Q: The target is an XRE family transcriptional regulator from Actinomycetes: MDQRAELSEFLRSRRARLKPEDVGMPDHGRHRRVPGLRREELAQLAGVSVAYYTRLEQGNAQNVSVEVLEAIGRALRLNDTEQNHLTHLAKGKAKKKRASAARAHEFRPALQELMDAMEGVPAYLVGPRLDILGWNRMAAALLGDMSQLPPQERNLARHVFLDPASRSLYVDWHAKAVDVVSVLRLCAGCYPDDPQLTALIGELSVKSEEFRSMWAAHTVADKGHGVKRLRHPVVGELTLAYETLKLPDAHDLSLVTFHAEPGSKSAESLRLLGSWSAEQPVRT

The starting minibinder is: MTREEKIQEALVEMFQTNADLVEEGASEEEYIERQMETMDDYGIETLEDAYELLDLLLSLDLISEEEKEKLAKVIRMYIAEIEAEQ

A: All structures and binding outcomes here are computed predictions, not measurements.

Q: The first mutant changes binder valine 12 to isoleucine, glutamine 16 to phenylalanine and aspartate 41 to lysine. Val12 rests against target Glu203 and Val206, Gln16 hydrogen-bonds to target Gln196, and Asp41 has no stable target contact. Does this favour or disfavour binding?

A: It strongly disfavours predicted binding, leaving no reliable pose. Crowding or a lost hydrogen bond may contribute, but the mutations' effects cannot be separated.

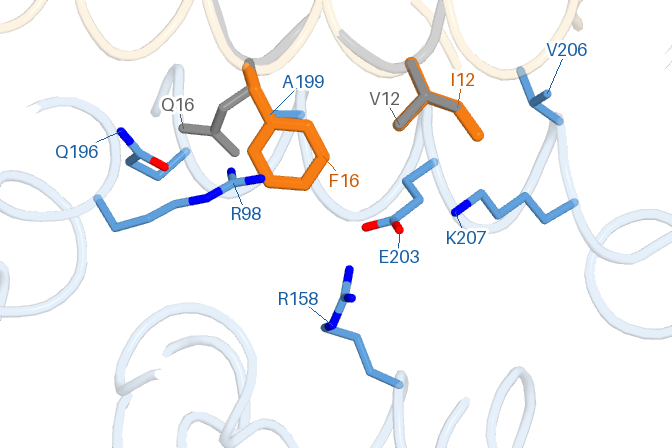
Glutamine 16 to phenylalanine and valine 12 to isoleucine on the earlier pose, with old side chains gray, new ones orange, and target residues, including Gln196, Glu203 and Val206, blue. The close-ups each come from a single predicted structure, whose polar contacts are dashed; the discussion ignores those that don't recur across predictions.

Q: What's the likely effect of valine 12 to leucine alone, against target Glu203 and Val206?

A: Likely a loss in binding, with the binder's placement uncertain. The space probably suits valine better than a longer side chain.

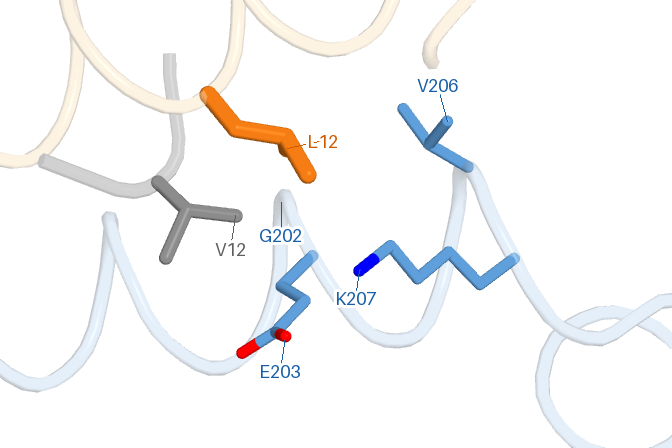
Valine 12 to leucine, beside target Glu203 and Val206.

Q: Binder Leu11 and Val12 both touch target Val206, while Ala19 meets target Pro195 and Gln196. Would combining leucine 11 to arginine, valine 12 to leucine and alanine 19 to lysine keep, gain or lose binding?

A: It is expected to lose heavily, and no dependable pose emerges. Long, charged side chains plausibly suit these packing positions poorly, though the leucine is already unfavourable alone.

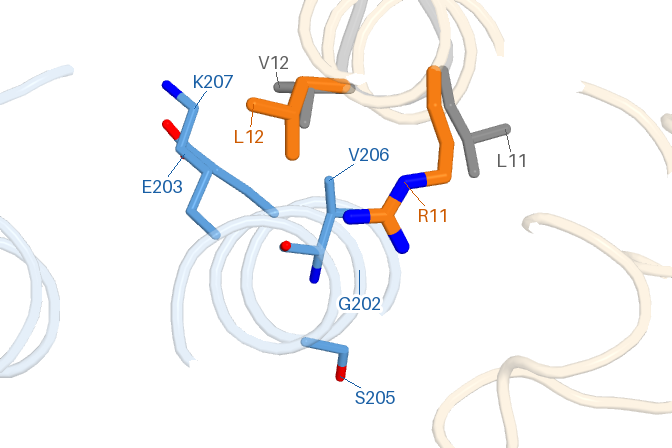
Valine 12 to leucine and leucine 11 to arginine on the earlier pose, near target Glu203 and Val206.

Q: Binder Asp20 grazes target Gln196. Following aspartate 20 to asparagine, how does binding compare with the template, the best design so far?

A: It is predicted to be comparable, so the template stays. Asn20 hydrogen-bonds to target Gln196, perhaps gaining little over bonding to water.

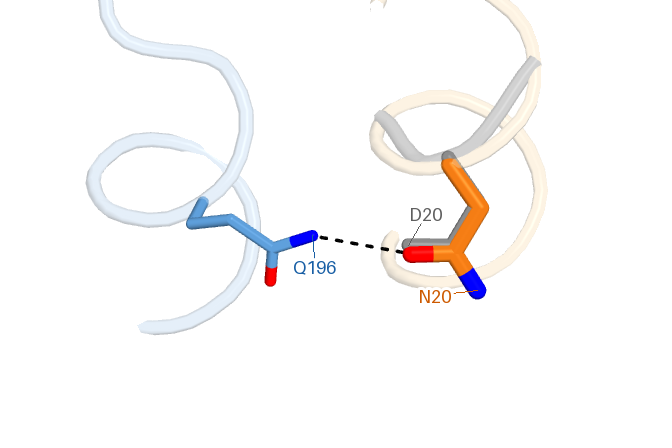
Aspartate 20 to asparagine, beside target Gln196.

Q: Does alanine 19 to isoleucine, where the binder's first helix meets target Pro195 and Gln196, favour or disfavour binding?

A: It disfavours modelled binding, and the pose becomes uncertain. The helix may lie too close to the target for a bulky, branched side chain.

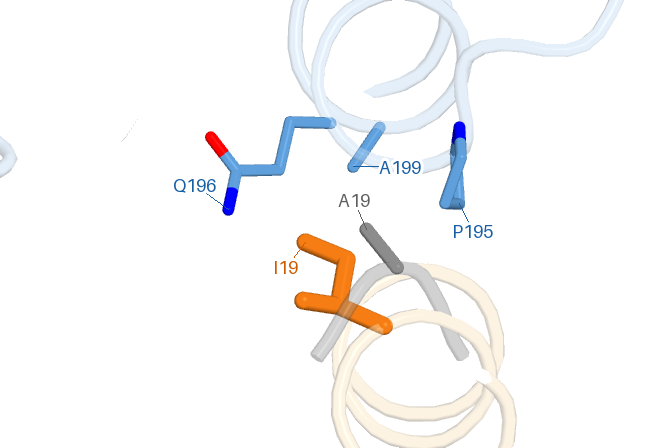
Alanine 19 to isoleucine, near target Pro195, Gln196 and Ala199.

Q: Leu62, in a binder loop, nestles against target Ile201, Phe211 and Trp215. What's the likely effect of leucine 62 to proline?

A: Likely a gain in binding, and this mutant becomes the template. Pro62 holds no consistent target contact here, so contacts don't explain the gain. Proline restricts the backbone and might favour a useful loop shape.

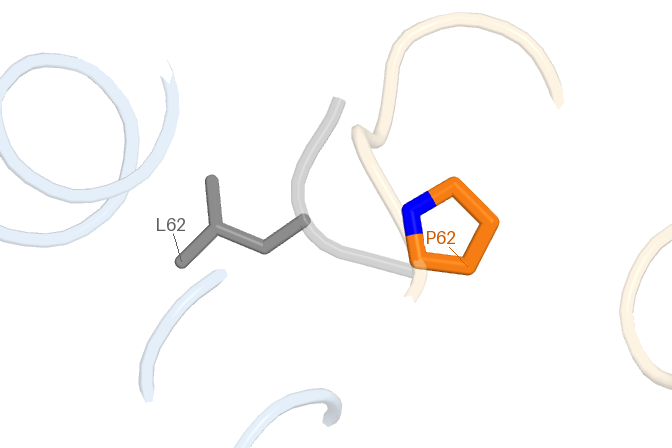
Leucine 62 to proline, with no target residue close enough to draw.

Q: In this template, binder loop residue Glu45 forms a salt bridge with target Arg38. Is glutamate 45 to threonine expected to keep, gain or lose binding?

A: It is likely to lose binding. Thr45 has no lasting target contact, and removing the negative charge may cost attraction to the arginine.

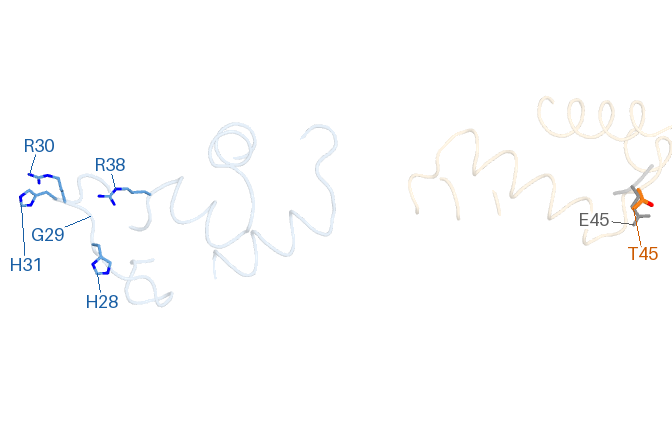
Glutamate 45 to threonine, near target His31 and Arg38.

Q: Binder Glu9 makes a salt bridge with target Lys207. After glutamate 9 to lysine, how does the mutant compare?

A: It is predicted to bind comparably and is not carried forward. The bridge disappears, but the pose shifts and binder Glu67 gains a hydrogen bond to target Thr198, possibly compensating.

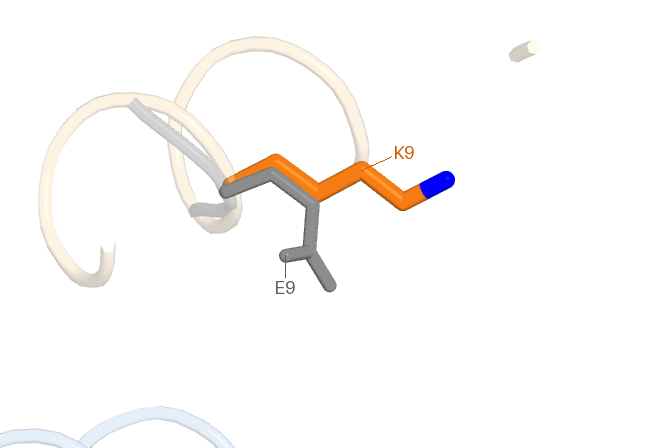
Glutamate 9 to lysine, with no target residue near enough to show.

Q: Take leucine 11 to tyrosine, glutamate 67 to glutamine and glutamate 85 to tyrosine. The old residues respectively touch target Val206, touch target Thr198 and hydrogen-bond to target His31. Is binding favoured or disfavoured?

A: It is strongly disfavoured in the prediction, with no trustworthy pose. An aromatic ring at binder position 11 might crowd the interface, but any of the three could contribute.

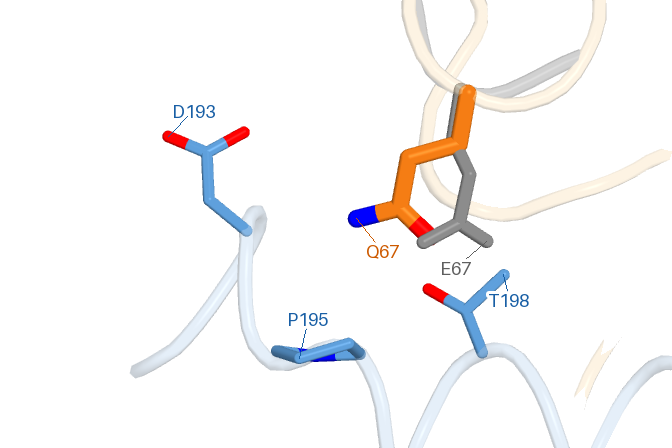
Glutamate 67 to glutamine, near target Asp193, Pro195 and Thr198.

Q: Binder Gln16 now touches target Arg55 and hydrogen-bonds to target Gln196. What's the likely effect of glutamine 16 to tyrosine?

A: Likely a gain, and Tyr16 joins Pro62 in the template. It lies against target Ala199 and Glu203 and hydrogen-bonds to the latter. Binder Leu60 also gains contact with target Val206, and Pro62 with target Ser205 and Trp215. A ring for packing, tipped with a hydroxyl for bonding, may seat the binder better.

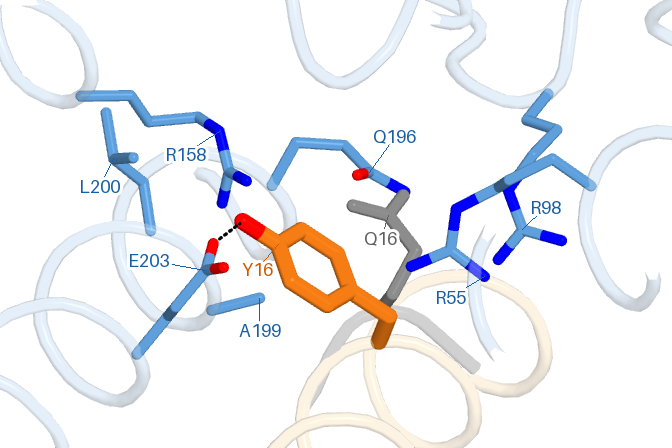
Glutamine 16 to tyrosine, among target Arg55, Gln196, Ala199 and Glu203.

Q: In the binder's loops, Glu45 pairs with target Arg38, Ile63 touches target Gly202, and Ser64 has no regular target partner. Would glutamate 45 to aspartate, isoleucine 63 to valine and serine 64 to proline together keep, gain or lose binding?

A: They are likely to gain binding, and all three enter the template. Asp45 keeps the charge but not the salt bridge, Val63 skims target Gly202 and Ser205, and Pro64 meets target Thr198. Binder Tyr16 adds a hydrogen bond to target Arg158. A stiffer, better-fitting loop is plausible, though no single mutation can be credited.

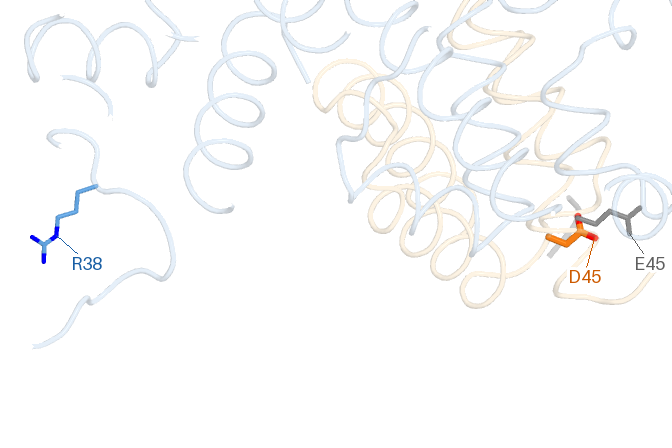
Glutamate 45 to aspartate, with target Arg38.

Q: Following leucine 11 to glutamine, at the contact with target Val206, how does the binder compare with the template?

A: It is predicted to bind far worse and cannot be placed reliably. Glutamine is similar in size but polar, suggesting that this position needs leucine's hydrophobic packing.

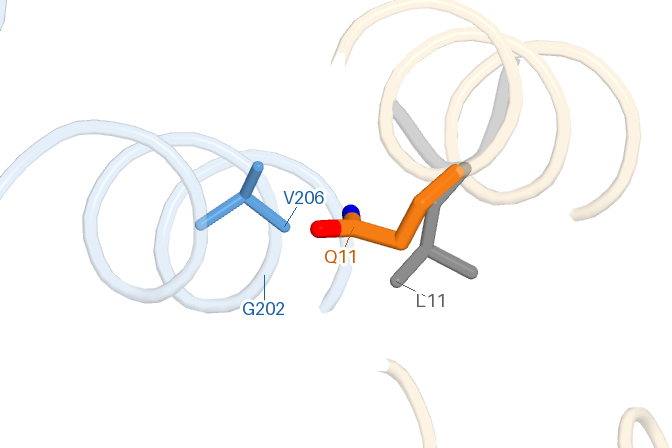
Leucine 11 to glutamine on the earlier pose, near target Gly202 and Val206.

Q: Does valine 63 to histidine, where the binder brushes target Gly202 and Ser205, favour or disfavour binding?

A: It greatly disfavours computed binding. His63 reaches target Thr198 and binder Phe15 gains target Val206, but binder Pro62 loses target Phe211 and Arg212. The larger, polar ring may push the loop out of position.

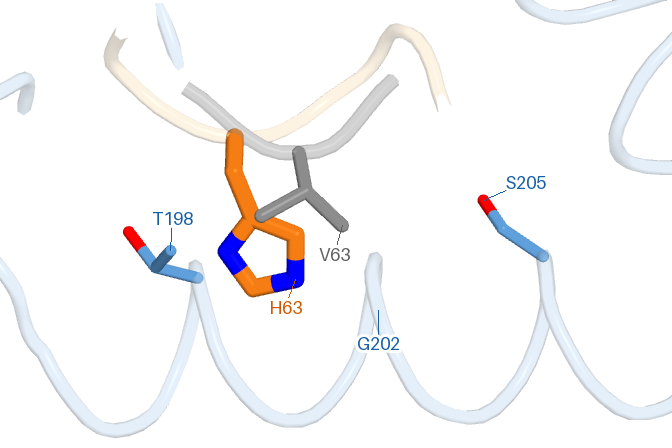
Valine 63 to histidine, near target Thr198, Gly202 and Ser205.

Q: Binder Gln8 leans on target Val206. What's the likely effect of glutamine 8 to tyrosine?

A: Likely a loss in binding. Tyr8 keeps that contact, but binder Tyr16 loses its hydrogen bond to target Arg158, perhaps because the added bulk nudges the helix.

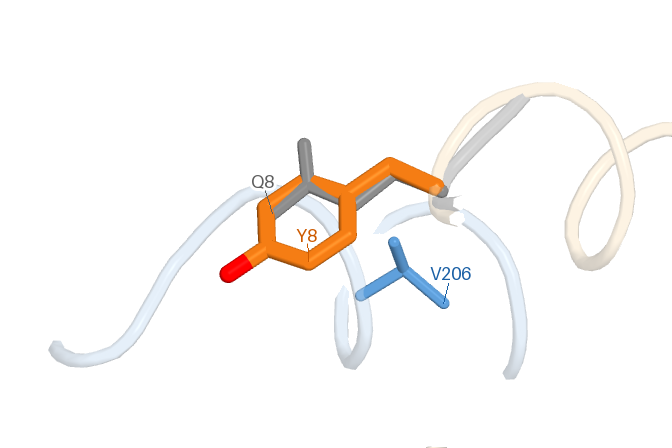
Glutamine 8 to tyrosine, beside target Val206.

Q: Consider alanine 19 to leucine, proline 62 to arginine and glutamate 67 to aspartate. Ala19 touches target Pro195 and Gln196; Pro62 touches target Ser205, Phe211, Arg212 and Trp215; Glu67 touches target Thr198. Is binding kept, gained or lost?

A: A large loss is expected, with no convincing pose. Crowding at binder position 19 or a disturbed loop could be responsible, but the effects are not isolated.

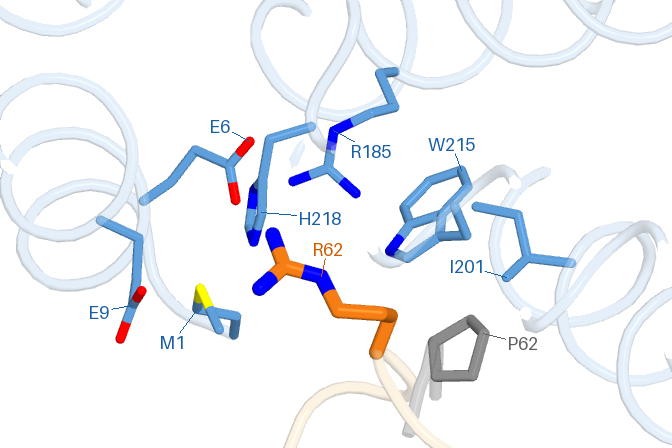
Proline 62 to arginine on the earlier pose, near target Arg185, Ile201 and Trp215.

Q: Which design is best overall?

A: The template carrying glutamine 16 to tyrosine, glutamate 45 to aspartate, leucine 62 to proline, isoleucine 63 to valine and serine 64 to proline. It is predicted to bind far better than the start, with a confidently modelled interface.

Its sequence is: MTREEKIQEALVEMFYTNADLVEEGASEEEYIERQMETMDDYGIDTLEDAYELLDLLLSLDPVPEEEKEKLAKVIRMYIAEIEAEQ

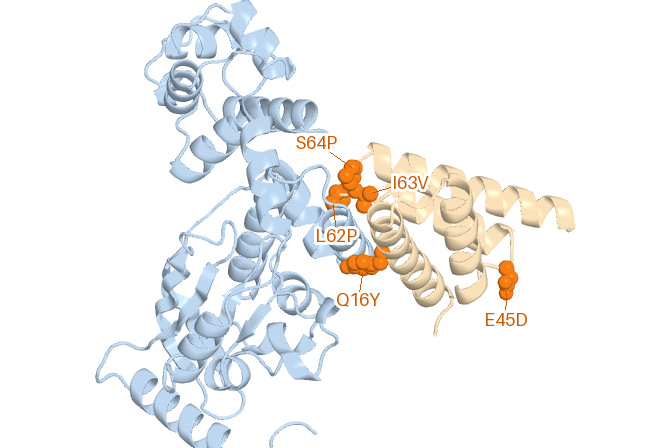
The whole final complex, with the target pale blue, the binder pale orange and side chains that differ from the start as orange spheres.

Q: What does this target want from a binder?

A: The predictions favour a helix and a loop covering the target's largely helical surface from Pro195 to Trp215. On the binder's helix, they favour hydrophobic Leu11 and compact Val12 against target Val206, small Ala19 against target Pro195 and Gln196, and Tyr16 hydrogen-bonding to target Arg158 and Glu203. Binder Phe15, Val22, Glu23, Leu60 and Glu67 also line the interface, though none is varied alone.

In the binder's loop, they favour Pro62 against target Phe211 and Trp215, followed by Val63 and Pro64, a pair whose benefit is seen only together with Asp45. An acidic residue seems preferable at binder position 45, while positions 9 and 20 tolerate the changes tried. The predictions argue against a polar residue at binder position 11, and against extra bulk at positions 8, 12, 19 and 63.